User: The target is the transcriptional repressor DicA from Streptococcus: MNFGKRIKRFRINQGLTQEQFGELFGVSKAVVNNWEHNRNFPNKPNLKRVADYMGVTPDDLVINTFDCEVWINFGEEELPKLLGAFRYRPEAELFIEFLKEGNYHKYAKDFEIKEI

The starting nanobody, numbered sequentially: QVQLVESGGGSVQAGGSLRLSCAASGSTYSINAMGWFRQAPGKEREGVAALRRSSGTAYYADSVKGRFTVSLDNAKNTVYLQMNSLKPEDTALYYCAASAFMIILLLDPNLYQYWGQGTQVTVSA

Backbone model:
Amino acid sequence: MNFGKRIKRFRINQGLTQEQFGELFGVSKAVVNNWEHNRNFPNKPNLKRVADYMGVTPDDLVINTFDCEVWINFGEEELPKLLGAFRYRPEAELFIEFLKEGNYHKYAKDFEIKEI
Amino acid sequence: QVQLVESGGGSVQAGGSLRLSCAASGSTYSINAMGWFRQAPGKEREGVAALRRSSGTAYYADSVKGRFTVSLDNAKNTVYLQMNSLKPEDTALYYCAASAFMIILLLDPNLYQYWGQGTQVTVSA
């Protein structure tokens, strides 16, 4: 579940409007709406405050906001690894181009983008 | 473009302490991860300690947990490695590294774009 959907679900479960939720963190209704639609992400201080309010770590929120995962596959004898997570597919593609220039190209069967 | 410059390496007896510094310059606000790696002669480069900049969360190799502390001064764009209770096995060339990508495995050297020149740490018995 992405960040926007997680925030919206939590807010609705608390019985709060976007305006009321925003007041907890000193941000406007418009900012909360942008968070919930994945148009903006909270700055560092607000990320911590939101995470604290929700009872989770900031890392949980950061990791779960990405829609594209880049995986490396080694073949049948090794499990694939998650190497990076990105908001947009073009960022994931750029990361793969970087990986192909380094040591992983010697051992990788392929790189895979998984949209989530 | 990011440049990384390490300092603070040297020689110390076992049980001693050292503090490494890494100053970043250039397009530093795009950096998402910074960390420390080391390479002993005849061995592969390994992750030691790293930080995710967005959360400040630190990750440590099992061999250094409880002895080493990584920290970041955002105002100075400087990452530090405090190394306590040093052992001869910690002897290595220590590198600072950074990545602008949102990487998952912060101790994997293959995911880092920018590297410093390295600073030698020698721990005698």

All structures and effects on binding here are model predictions, not measurements.

The first variant swaps I103->G and I104->K in the binder's CDR3 loop. What happens?

Reply: Binder I103 rests on target F95, while I104 lies along target strand residues L82, L83 and G84, with a backbone hydrogen bond to L83. The variant comes out far behind in the prediction, with no reliable placement. Losing hydrophobic contact may be responsible, though the swaps cannot be separated.

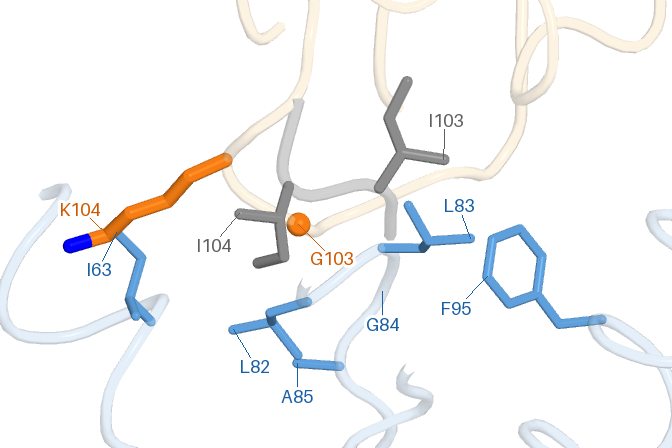
I103->G and I104->K overlaid on the earlier pose near target L83 and F95, with old side chains gray, new ones orange and target residues blue. The close-ups each come from a single predicted structure, whose polar contacts are dashed; a bond that most other predictions lack is treated as absent in the text.

User: What about binder I104->M alone, on that same strand?

Reply: It comes out about level, so the starting design remains the baseline. Methionine keeps the strand contacts and backbone bond and also reaches target I63, suggesting that another hydrophobic side chain can do the same job.

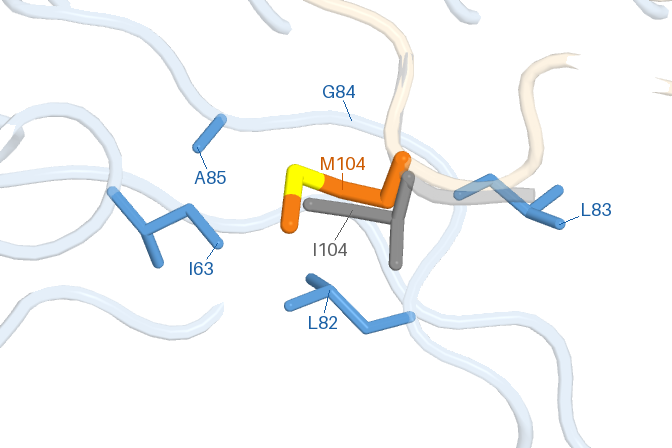
I104->M beside target I63, L82, L83 and G84.

User: And N110->E in the binder's CDR3?

Reply: N110 leans on target Y104. The swap comes out ahead in the prediction and joins the baseline. Glutamate still touches Y104 and adds hydrogen bonds to target N103, including its backbone. These probably outweigh binder L111 losing contact with Y104.

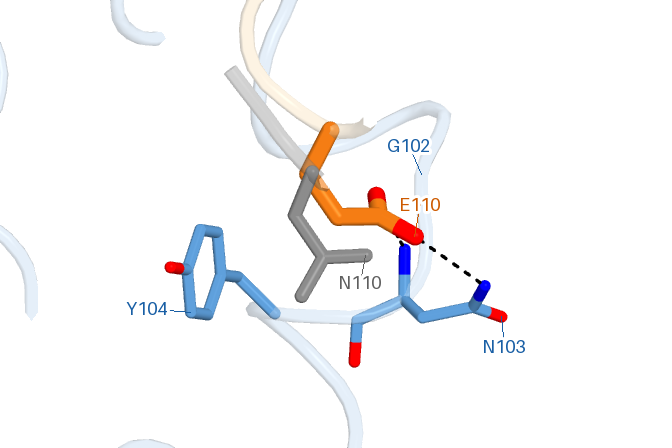
N110->E with target G102, N103 and Y104.

User: How does binder R52->H, in CDR2, fare?

Reply: R52 forms a salt bridge with target D59. This variant falls behind. Histidine, shorter and mostly neutral, finds no stable partner, binder T57 and Y59 let go of D59, and binder I104 leaves target I63. The salt bridge may have steadied that patch.

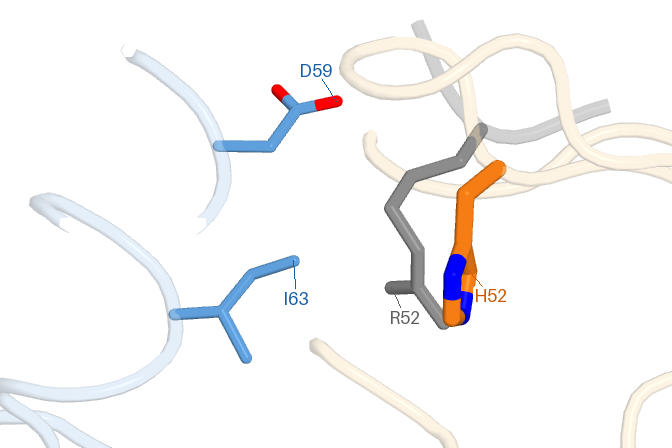
R52->H near target D59 and I63.

User: What if the binder's CDR3 takes L111->M and Y112->R?

Reply: L111 sits against target L83, and Y112 only grazes target F98. The prediction puts the pair far behind. Methionine trades L83 for target F95, L99 and Y104, while arginine stays marginal. Losing L83 or the tyrosine's support of the loop could be the cost.

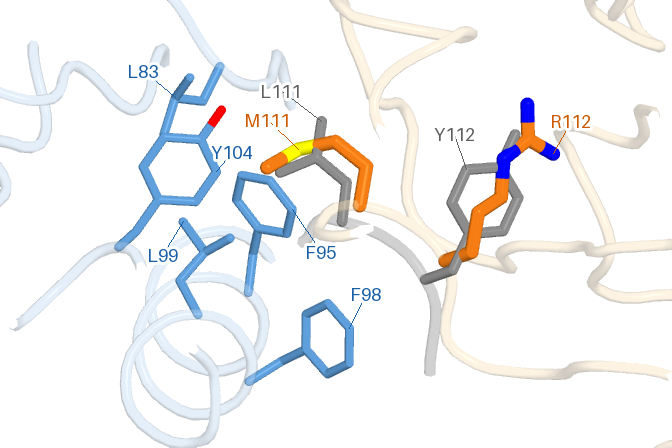
L111->M and Y112->R among target L83, F95, F98, L99 and Y104.

User: What does binder F101->Q do?

Reply: F101, in CDR3, nestles among target F86 on a strand and L94, F95 and F98 on a helix. Glutamine lands far behind the baseline, and the binder cannot be placed with confidence. A polar amide is probably a poor substitute for a ring in this oily cluster.

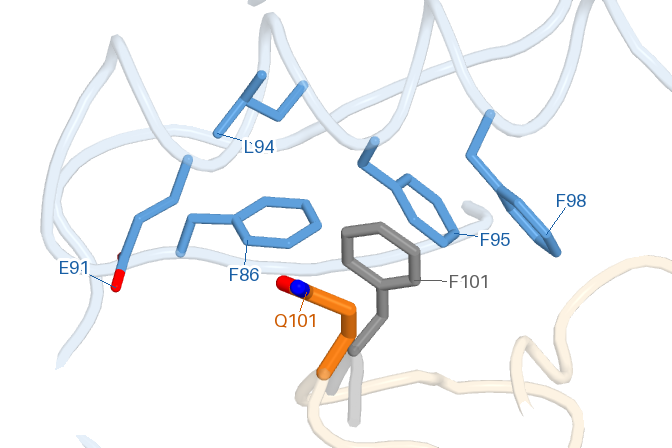
F101->Q amid target F86, L94, F95 and F98.

User: How about binder E110->D?

Reply: E110 touches target N103 and Y104 and hydrogen-bonds to N103. Aspartate comes out behind. It keeps the charge and most contacts but loses the bond to the N103 backbone, likely because it is one carbon shorter.

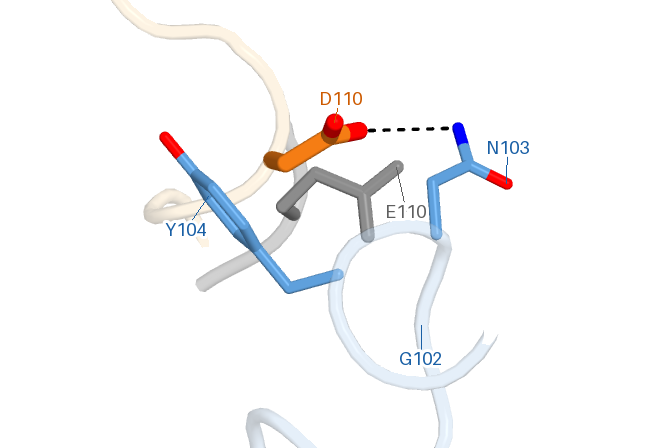
E110->D beside target N103 and Y104.

User: And binder L111->V together with Y112->R?

Reply: The leucine meets target L83, and the tyrosine skims target F98. This variant trails by a wide margin. Valine touches target F95 instead of L83, and arginine hardly engages F98. Both variants containing Y112->R do badly, but both also lose the L83 contact, so the cause stays open.

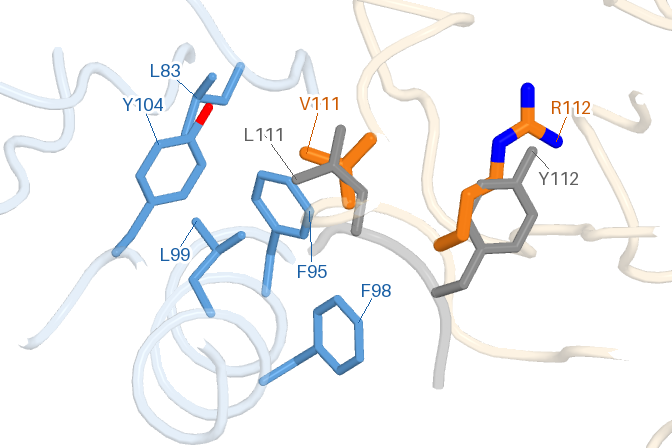
L111->V and Y112->R near target L83, F95 and F98.

User: What happens with D108->H in the binder's CDR3?

Reply: D108 lies against target Y104 and hydrogen-bonds to it. Histidine comes out far behind in the prediction, leaving no trustworthy pose. A compact carboxylate plausibly suits the tyrosine's hydroxyl better than a bulkier ring does.

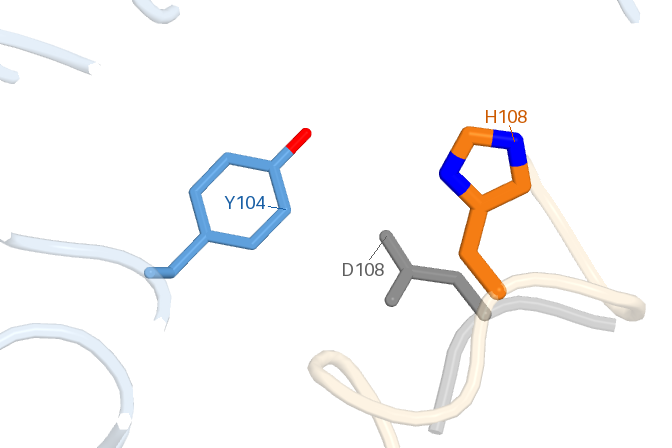
D108->H next to target Y104.

User: What about F101->L with I104->E in the binder?

Reply: F101 occupies the cluster around target F95, and I104 follows target L82 through G84. Together the swaps fall far behind, with no dependable pose to inspect. Leucine may underfill the cluster, or glutamate may put charge against a nonpolar surface.

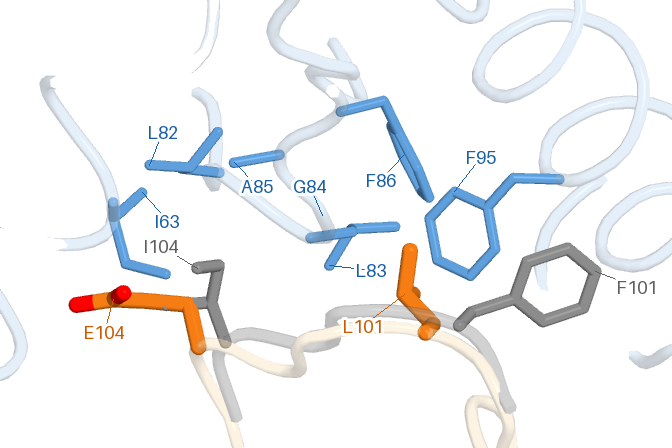
F101->L and I104->E overlaid on the earlier pose near target L82, L83, F86 and F95.

User: How does binder E110->W compare?

Reply: E110 bonds to target N103 and touches Y104. Tryptophan ends up behind. It covers target G102, N103 and Y104, and binder L111 regains Y104, but the N103 bonds vanish and binder R52, S55 and T57 lose target D59. Added bulk apparently cannot replace those polar links.

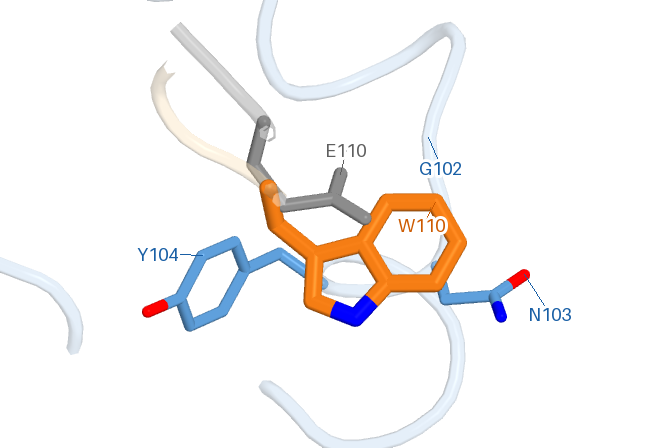
E110->W with target G102, N103 and Y104.

User: And M102->N with L105->D in the binder's CDR3?

Reply: M102 touches target F66 and pairs backbone to backbone with target A85, while L105 only brushes target K81, L82 and L83. The pair comes out ahead, and both swaps enter the baseline. Asparagine gives up F66, keeps the pairing and adds a hydrogen bond to the A85 backbone. Binder D105 and D108 both form salt bridges with K81. These gains seem to outweigh binder T57 and Y59 leaving target D59 and binder I104 leaving target I63.

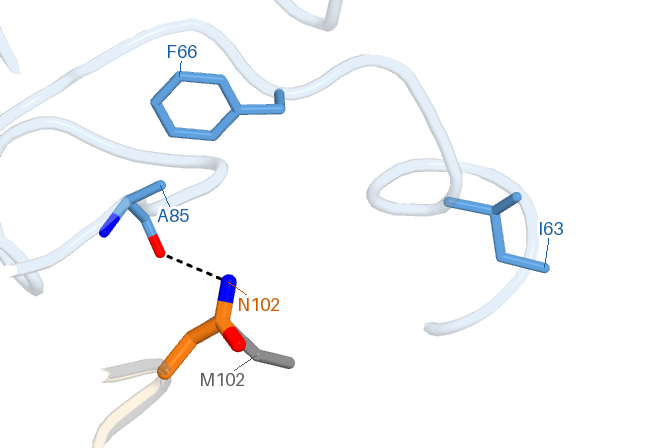
M102->N near target I63, F66 and A85.

User: What does binder N102->V do?

Reply: N102 holds the backbone of target A85 through both its main chain and its side chain. The prediction places valine behind. It keeps the main-chain bond and touches target F66, but its side chain cannot hydrogen-bond, which suggests the amide is worth more here than nonpolar contact.

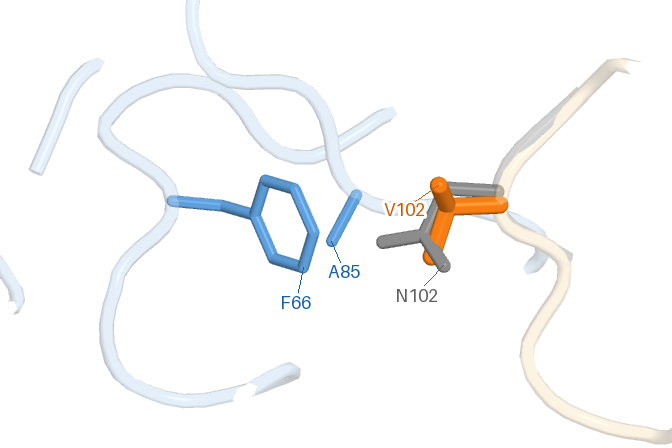
N102->V by target F66 and A85, with the old binder overlaid on the new pose.

User: How about binder F101->N and I104->R?

Reply: F101 contacts target F86, L94, F95 and F98, and I104 lines target L82 through G84. The variant comes out behind, and its pose shifts. Asparagine reaches only F86 and F95, arginine keeps the L83 backbone bond but loses G84, and binder N102 loses its side-chain bond to target A85. Thinner hydrophobic packing is a likely cause.

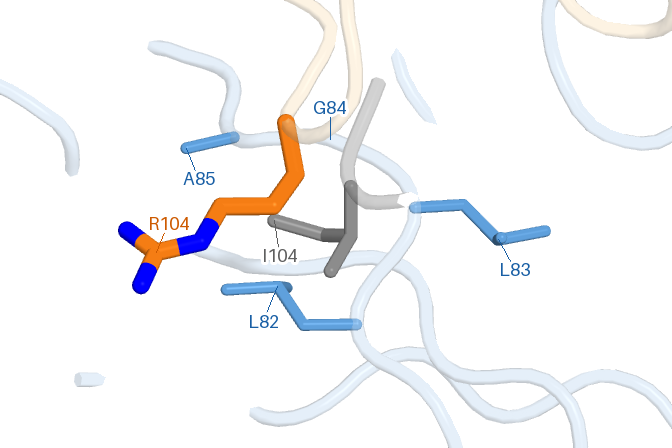
I104->R along target L82, L83, G84 and A85.

User: And Q113->W in the binder's CDR3?

Reply: Q113 rests against target F98. Tryptophan drops far behind the baseline. It keeps F98 and adds target E101, and binder L111 gains target Y104, so the contacts do not explain the result.

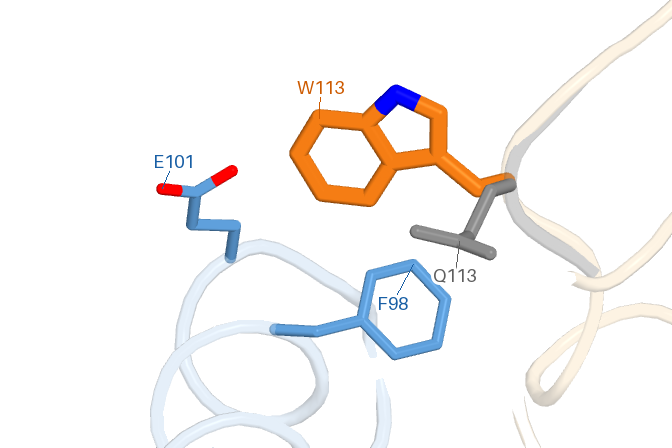
Q113->W by target F98 and E101, with the old binder overlaid on the new pose.

User: What about binder F101->W plus L111->I?

Reply: F101 sits among target F86, L94, F95 and F98, and L111 meets target L83. This pair comes out behind in the prediction. All those contacts persist, isoleucine adds F95, and binder D105 also presses against target K81. The altered shapes may fit less comfortably, but the contacts show no clear cause.

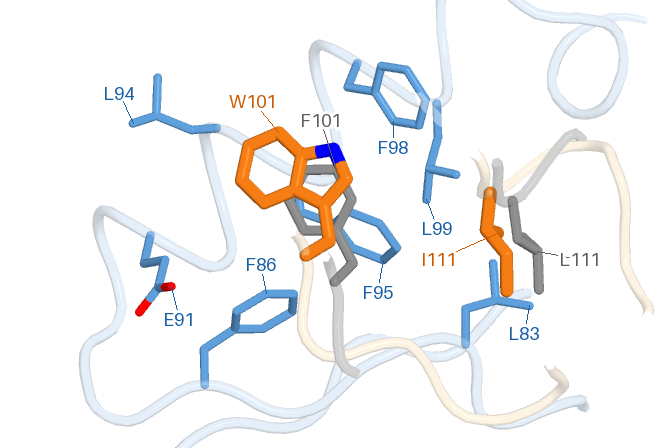
F101->W and L111->I among target L83, F86, L94, F95 and F98.

User: How do binder L111->M and Y112->L fare?

Reply: L111 touches target L83, with Y112 at the fringe of target F98. The variant trails the baseline. Methionine keeps L83 and adds target F95, L99 and Y104, the new leucine stays peripheral, and binder D108 loses its salt bridge to target K81. Either swap might disturb the loop's shape.

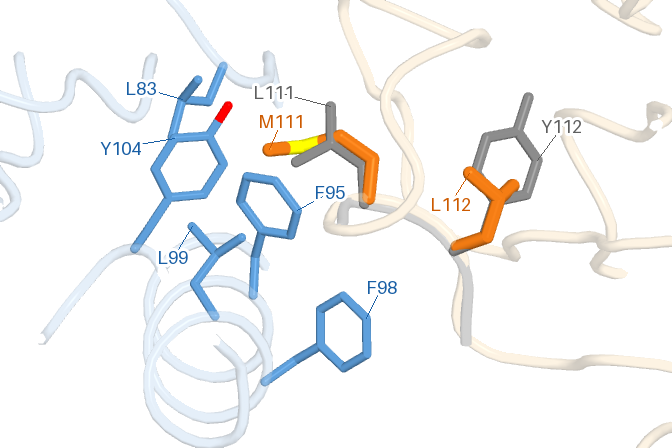
L111->M and Y112->L near target L83, F95, F98 and Y104, with the old binder overlaid on the new pose.

User: Which design is best overall?

Reply: The one carrying M102->N, L105->D and N110->E comes out far ahead of the start in the prediction, with moderate confidence in its interface.

Its sequence is: QVQLVESGGGSVQAGGSLRLSCAASGSTYSINAMGWFRQAPGKEREGVAALRRSSGTAYYADSVKGRFTVSLDNAKNTVYLQMNSLKPEDTALYYCAASAFNIIDLLDPELYQYWGQGTQVTVSA

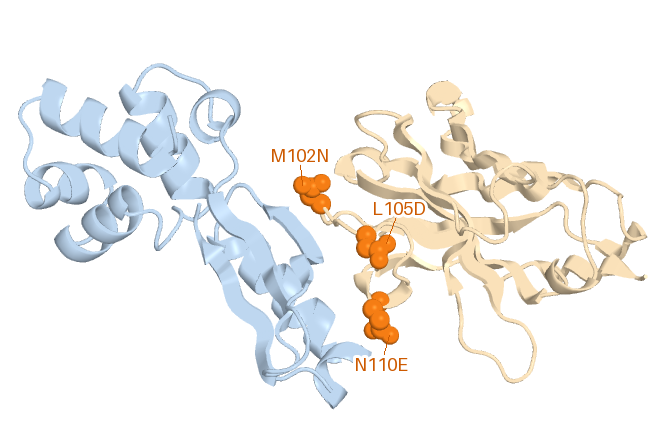
The final complex, with the target pale blue, the binder pale orange and side chains that differ from the start as orange spheres.

User: What does this target want from a binder?

Reply: The predictions favor a CDR3 that pairs its backbone with target L83 and A85 and covers the neighboring hydrophobic surface. Binder position 101 does best as phenylalanine, among target F86, L94, F95 and F98. Binder I103 and L111 add nonpolar contact, and position 104 accepts isoleucine or methionine.

Around that core, they favor well-matched polar groups on the binder: asparagine at 102 for the backbone of target A85, aspartates at 105 and 108 for target K81, the latter also serving target Y104, and glutamate at 110 to reach target N103. Arginine is preferred to histidine at binder position 52 in an earlier baseline, though its salt bridge is not among the final contacts.

They disfavor polar replacements in the core, a shorter or bulkier residue at binder position 110, histidine at 108, tryptophan at 113, and changing L111 and Y112 together. Touching more of the target does not by itself improve predicted binding.